Tuning an antibody against Replication protein A3

The target was Replication protein A3 from Brachionus, possibly a single domain of it.

Target sequence: MSESSAYIRVTGKMLDNYRGQNVCLIGKLNKLAGDQMSFEMTTPDEQQILVKLRAPTREMLSDIVEVYGSVDEKGNIVCMNYTTFEPSMYQNLDMDLYNETIRMAHQLPKHYIKA

Starting antibody Fv: VH: DVQLQESGPSLVKPSQTLSLTCSVTGDSVEEMTGSWIRKFPGNRLEYMGYVNPRGSTYYNPSLKSRISITRDTSKNQYYLDLNSVTTEDTATYYCANGGFEYWGQGTLVTVSA VL: DIVLTQSPATLSVTPGNSVSLSCRASQSVSQFFHWYQQKSHESPRLLIKFISELVSGIPSRFSGSGSGTDFTLSINSVETEDFGMYFCQQTYDNNPTFGGGTKLEIK

Every structure and every judgment about binding here came from computation, and none was measured in an experiment.

The first mutant was H:P53L/H:R54E/L:Y92D (H: and L: mark the antibody's heavy and light chains, each numbered sequentially; target residues have no prefix). H:Pro53 had rested on Pro56, while H:Arg54 hydrogen-bonded to Gln36 and the Thr57 backbone and lay against Arg58. L:Tyr92 had touched Lys31 and formed a backbone hydrogen bond with Gly34. The mutant ranked far lower than its parent, the starting design, and could not be placed reliably on the target. Disturbing both chains' contacts at once was probably too much.

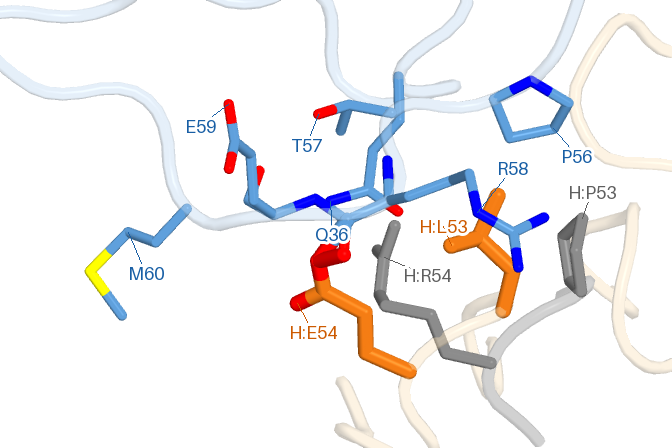
H:R54E and H:P53L near Gln36, Pro56 and Arg58, with old side chains gray, new ones orange and target residues blue. Dashes in these pictures mark polar contacts in a single prediction; the description keeps to bonds found in a majority of the models.

L:F32W/L:Y92M/L:D93N changed L:Tyr92 again, along with L:Asp93, which grazed Gly34, and L:Phe32, which lay across Lys31, Ala33, Ser38, Phe39, Glu40 and Leu50. This was predicted to be strongly deleterious. No dependable complex emerged, perhaps because tryptophan was too large for the space phenylalanine had filled.

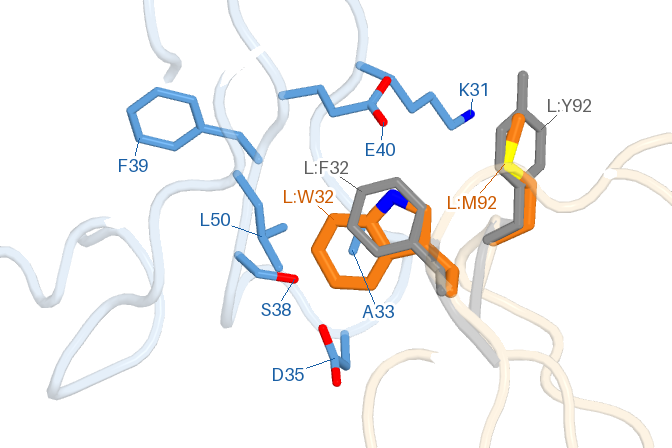
L:F32W and L:Y92M overlaid on the parent's pose, near Lys31, Ala33 and Glu40.

In H:T33W/L:S52D/L:E53W, the threonine had only brushed Pro56 and the serine Lys74, but L:Glu53 had formed a salt bridge with Lys52, close to the like-charged Asp72. The mutant ranked far lower, and its binding mode was uncertain. Tryptophan cannot form that bridge, and the added bulk may also have hurt.

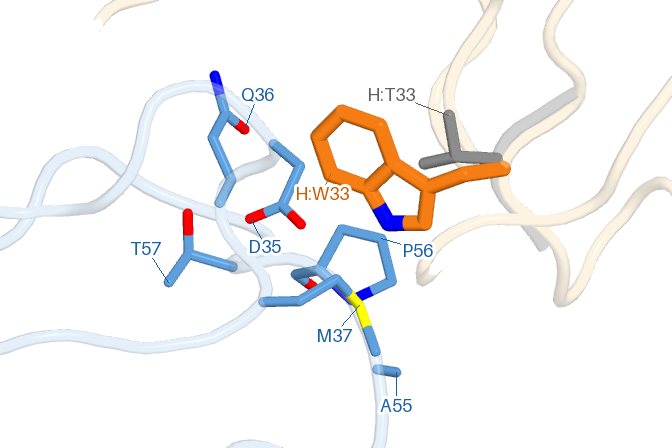
H:T33W overlaid on the parent's pose, near Gln36, Met37 and Pro56.

Next came H:N52D/L:V55E/L:P96I. H:Asn52 had just reached Gln36, and neither light-chain residue had held a steady contact. The combination was predicted to be beneficial and became the parent. L:Ile96 now packed against Asp35, whereas H:Asp52 still only grazed Gln36 and L:Glu55 had no lasting contact. Isoleucine's longer reach is a plausible explanation, although it was never tested alone.

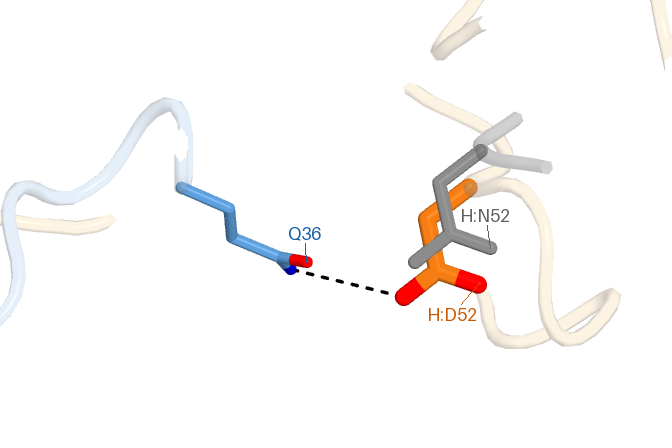
H:N52D beside the target's Gln36.

H:P53Q/L:S52E/L:D93Y replaced the proline resting on Pro56 and the residues that skimmed Lys74 and Gly34. It ranked far below the new parent. H:Gln53 hardly reached Pro56, the other replacements stayed peripheral, and L:Phe32 lost contact with Phe39. Proline's rigid ring may have supplied both packing and loop shape.

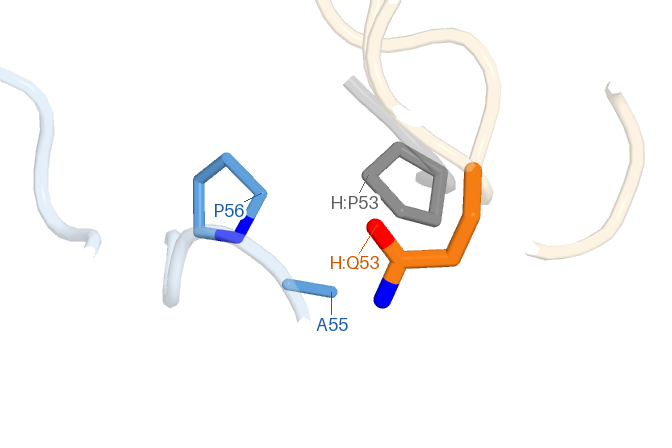
H:P53Q near Ala55 and Pro56, with the parent overlaid on the mutant's pose.

H:T33V/L:F32L/L:D93S altered the broadly engaged L:Phe32 and the residues brushing Pro56 and Gly34. The prediction was neutral, so the parent stayed. L:Leu32 packed only against Ala33, and hydrogen bonds from L:Gln31 to Glu40 and L:Tyr92 to Gly34 disappeared. H:Val33, however, settled onto Pro56, which may have offset those losses.

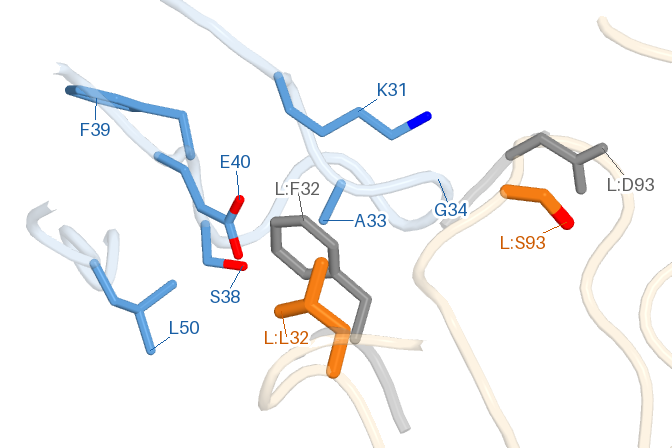
L:F32L and L:D93S near Lys31, Ala33, Gly34 and Glu40.

L:T91L/L:Y92T/L:N94A lay entirely in the light chain's third binding loop. L:Thr91 and L:Tyr92 had both bonded to the Gly34 backbone while leaning on Asp35 and Lys31, respectively, and L:Asn94 had grazed Gly34. The mutant ranked lower. L:Leu91 kept threonine's contacts and L:Ala94 stayed marginal, but L:Thr92 merely brushed Leu32. L:Ser30 lost its bond to Glu40, and L:Phe32 traded Glu40 and Leu50 for Leu32, suggesting that the altered loop had unsettled its neighbors.

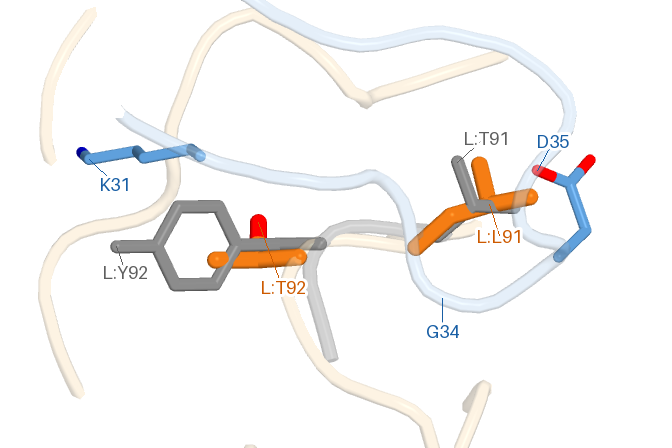
L:T91L and L:Y92T beside Lys31, Gly34 and Asp35.

The residues replaced in H:G98S/L:S52Y/L:D93G had made only glancing contacts: H:Gly98 with Asp35 and Met37, L:Ser52 with Lys74, and L:Asp93 with Gly34. These changes were predicted to be deleterious. H:Ser98 packed against Met37, but L:Tyr52 found no steady partner and L:Tyr92 lost its bond to Gly34. A flexible glycine next door may have loosened that backbone.

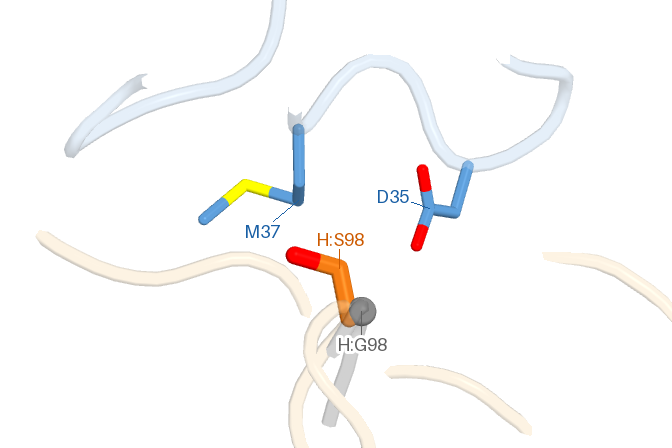
H:G98S beside Asp35 and Met37.

H:T33V/H:G34A/L:E53D changed the threonine near Pro56, a glycine with no steady target contact, and L:Glu53. That glutamate had paired with Lys52, touched Lys74 and hydrogen-bonded to Asn76, with Asp72 nearby. The mutant ranked higher and was carried forward as the parent. H:Val33 packed against Gln36 and Pro56, while H:Ala34 stayed out of the interface. L:Asp53, still near Asp72, formed salt bridges with both Lys52 and Lys74. Lys74 also gained hydrogen bonds with L:Ser52 and the L:Phe50 backbone, although L:Gln31 lost its bond to Glu40. The shorter acid seemed to fit the lysine pair, and nonpolar valine to suit the proline ring, but their contributions could not be separated.

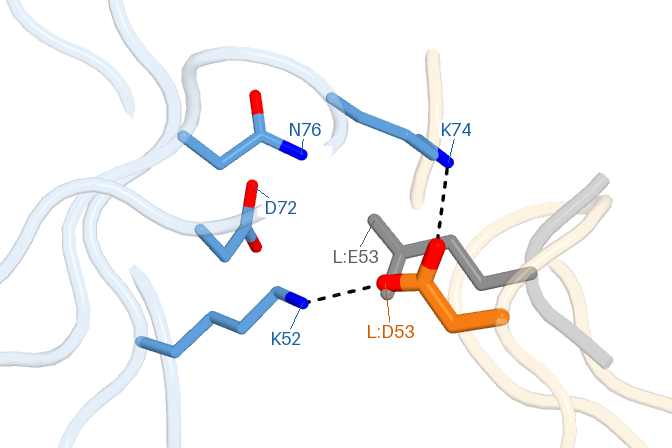
L:E53D among Lys52, Asp72, Lys74 and Asn76.

Before H:R54W/L:S30N/L:Y92M, the arginine had lain against Arg58, the serine had bonded to Glu40, and the tyrosine had held Lys31 through packing and a backbone hydrogen bond. The set was predicted to be neutral and was not kept. H:Trp54 spread over Pro56, Thr57 and Arg58, L:Asn30 retained the Glu40 bond, and L:Met92 held Lys31 while bonding to the Gly34 backbone. The replacements apparently did the old jobs, and the extra contacts brought no clear gain.

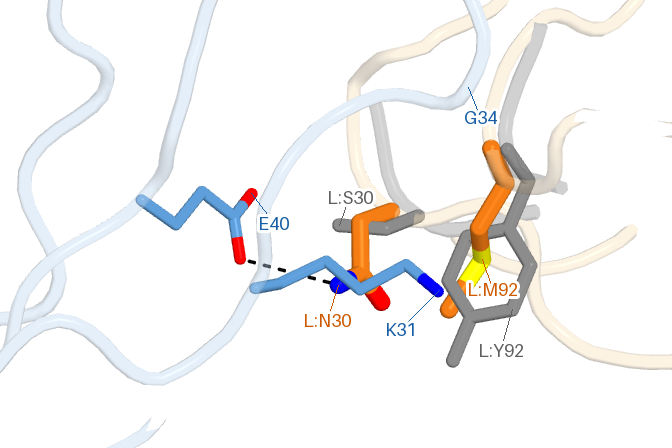
L:Y92M and L:S30N near Lys31, Gly34 and Glu40.

H:E31R/H:E101D/L:N94Q involved H:Glu31, which skimmed Pro56, L:Asn94, which skimmed Gly34, and H:Glu101, which had no stable contact. It ranked about level with the parent, which was retained. The new residues engaged no more than the old, and the L:Phe50 bond to Lys74 was lost. These positions were probably too peripheral for even a charge reversal to matter much.

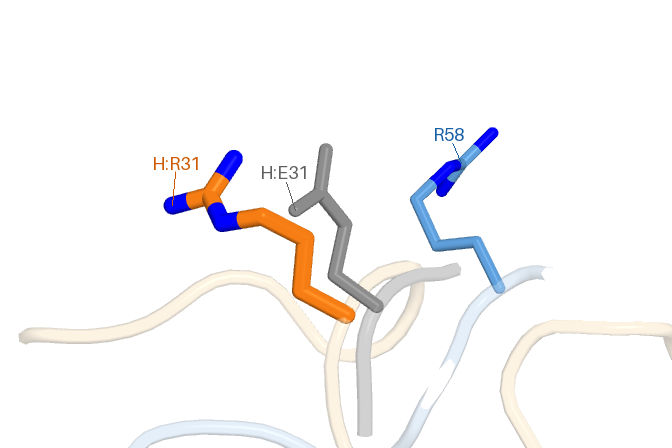
H:E31R shown with the target's Arg58.

H:R54F/L:F32R/L:Y92R exchanged the arginine against Arg58 and the aromatic residues around Lys31, including the ring that extended to Leu50. The prediction was strongly deleterious, with no trustworthy placement on the target. The new arginines would have brought positive charge toward Lys31 and removed aromatic packing, a likely poor trade.

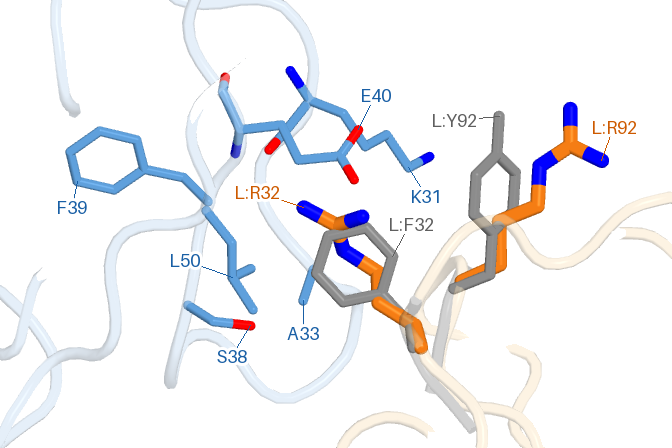
L:F32R and L:Y92R overlaid on the parent's pose, near Lys31, Glu40 and Leu50.

H:E31Y/L:Y92D/L:D93Q put an acid where tyrosine had held Lys31 and changed the residues grazing Pro56 and Gly34. It ranked far lower. L:Asp92 did form a salt bridge with Lys31, while H:Tyr31 and L:Gln93 engaged little or not at all. But the antibody shifted, and H:Val33, H:Tyr50 and H:Asp52 all let go of Gln36. That loss probably outweighed the new charge pair.

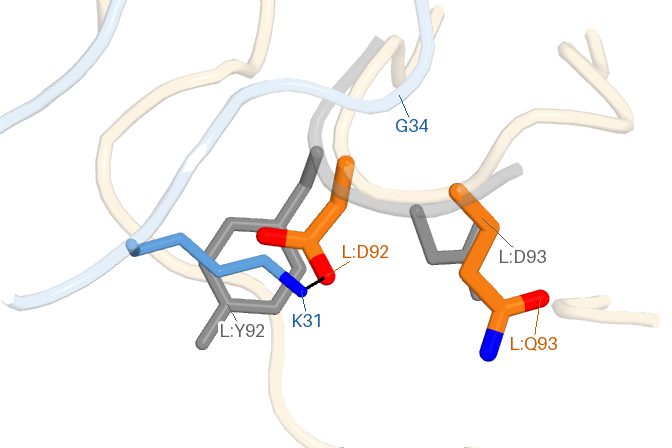
L:Y92D and L:D93Q beside Lys31 and Gly34.

In H:G99Y/L:F32L/L:T91V, the glycine had barely reached Met37, the phenylalanine had covered the patch around Ala33, and the threonine had held Gly34 and Asp35. This mutant was predicted to be highly deleterious. It docked differently, with H:Tyr99 on Gly34, Asp35 and Gln36, L:Val91 on Ala33, and L:Leu32 on Ala33 and Glu40. The bulky tyrosine may have displaced the light chain from that target loop.

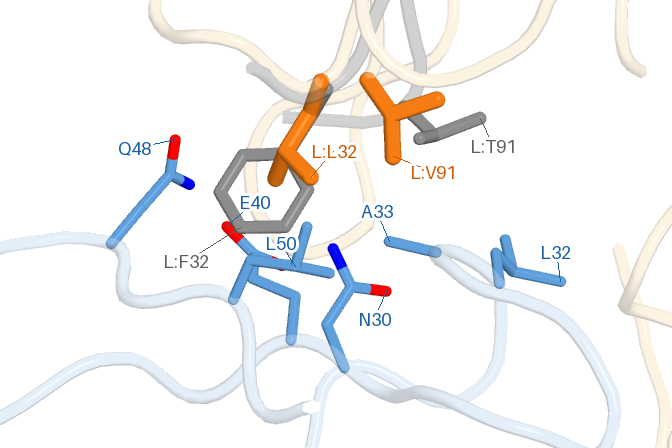
L:F32L and L:T91V near Ala33 and Glu40, with the parent overlaid on the mutant's pose.

H:Y50H/H:G99M/L:F32S changed the same glycine and phenylalanine, plus the tyrosine that hydrogen-bonded to Gln36. It ranked below the parent. H:Met99 packed against Met37, and H:Arg54 reached Glu59 and Met60, but H:His50 only grazed Gly34 and Gln36, and L:Ser32 scarcely met Ala33 and Ser38. The smaller side chains seemed too short to do the old rings' work.

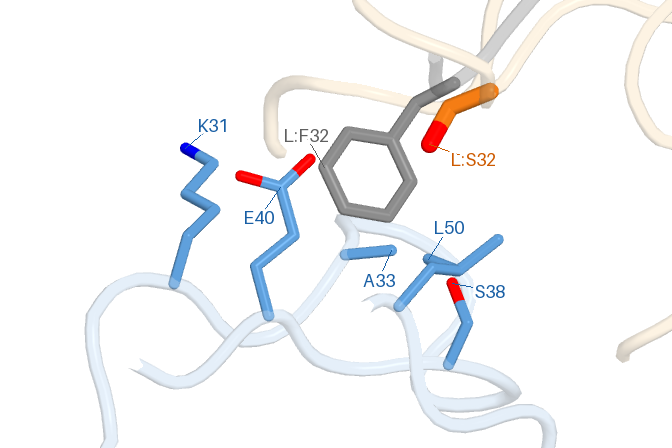
L:F32S near Lys31, Ala33, Ser38, Glu40 and Leu50.

H:E30Q/H:R54Y/L:T91N replaced a glutamate with no steady contact, the arginine on Arg58, and the threonine on Gly34 and Asp35. A strongly deleterious effect was predicted. H:Gln30 stayed unengaged, H:Tyr54 still touched Arg58, and L:Asn91 hydrogen-bonded to both Gly34 and Asp35, so their own contacts did not explain the drop. Losses elsewhere may have mattered: H:Val33 left Gln36, L:Ile96 left Asp35, and L:Phe50 lost its bond to Lys74.

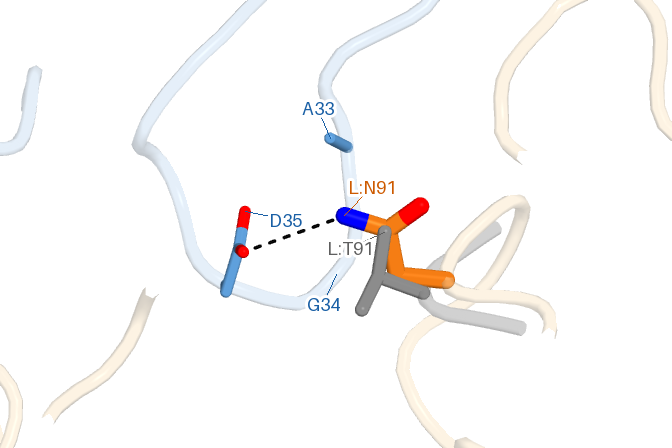
L:T91N beside Ala33, Gly34 and Asp35.

L:F50Q/L:Y92E/L:D93N changed the residues at Lys31 and Gly34 along with L:Phe50, whose ring had covered Ser38, Leu50 and Lys52 while its backbone bonded to Lys74. The mutant ranked much lower. L:Gln50 kept only Leu50, L:Asn93 remained marginal, and L:Ser30 lost its Glu40 bond. L:Glu92 formed a salt bridge with Lys31, but this apparently could not repay the lost contacts.

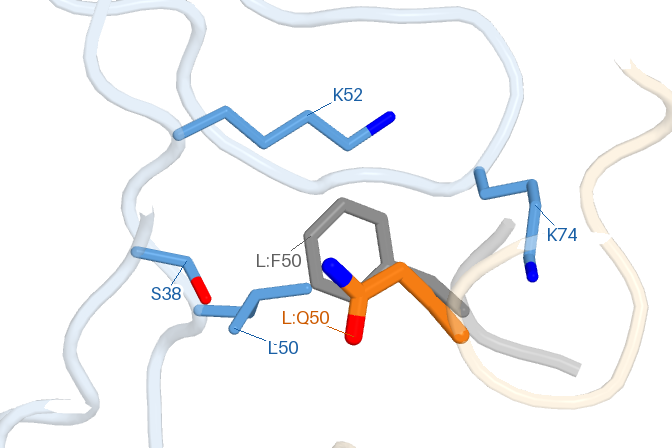
L:F50Q near Ser38, Leu50, Lys52 and Lys74.

H:D52W/L:D53Q/L:D93N replaced three aspartates: one bonded to Gln36, one paired with Lys52 and Lys74, and one brushing Gly34. It was predicted to be severely deleterious, and no reliable complex was modelled. Glutamine lacks the charge to pair with the lysines, and tryptophan may have crowded Gln36.

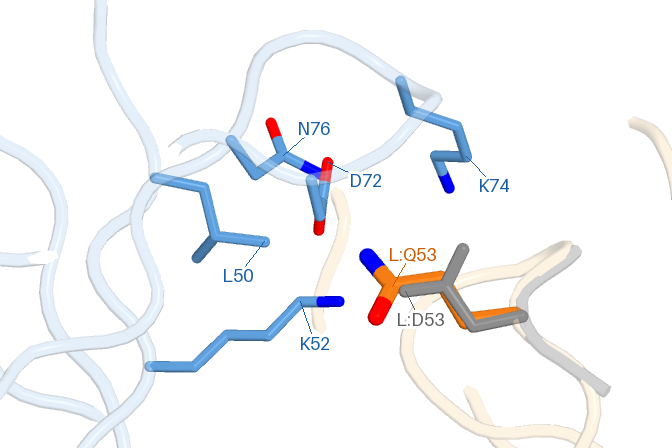
L:D53Q overlaid on the parent's pose, near Lys52, Asp72 and Lys74.

The best design overall was H:T33V/H:G34A/H:N52D/L:E53D/L:V55E/L:P96I. It ranked far higher than the start, and its interface was predicted with confidence.

Final sequence: VH: DVQLQESGPSLVKPSQTLSLTCSVTGDSVEEMVASWIRKFPGNRLEYMGYVDPRGSTYYNPSLKSRISITRDTSKNQYYLDLNSVTTEDTATYYCANGGFEYWGQGTLVTVSA VL: DIVLTQSPATLSVTPGNSVSLSCRASQSVSQFFHWYQQKSHESPRLLIKFISDLESGIPSRFSGSGSGTDFTLSINSVETEDFGMYFCQQTYDNNITFGGGTKLEIK

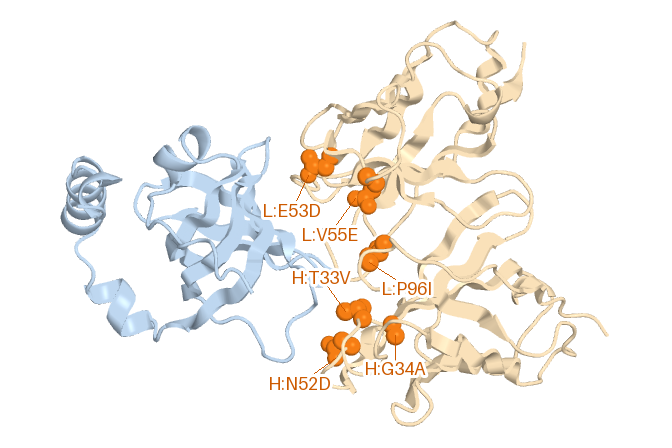
The whole final complex, with the target pale blue, the antibody pale orange and side chains that differ from the start as orange spheres.

The predictions favored a binder that held the target's Gly34 to Gln36 loop from both chains, with hydrogen bonds from H:Tyr50 and H:Asp52 to Gln36, a backbone bond from L:Thr91 to Gly34, and L:Ile96 against Asp35. Compact nonpolar residues, H:Val33 and H:Pro53, suited Pro56. On the neighboring strands, the favored arrangement put the rings of L:Phe32 and L:Phe50 over Ser38 and Leu50, a small hydrogen-bonding residue such as L:Ser30 at Glu40, and a short acid, L:Asp53, between Lys52 and the loop residue Lys74. Lys31 was best met by a large uncharged side chain, L:Tyr92 or possibly methionine.

The predictions disfavored mutants that put a charge in place of L:Tyr92, removed the acid facing Lys52, or replaced H:Pro53, L:Thr91, H:Tyr50 or L:Phe50. Since changes always came in groups, these are patterns and not verdicts on single residues. Across them, a new salt bridge or packing contact tended to count for little when existing contacts were lost elsewhere.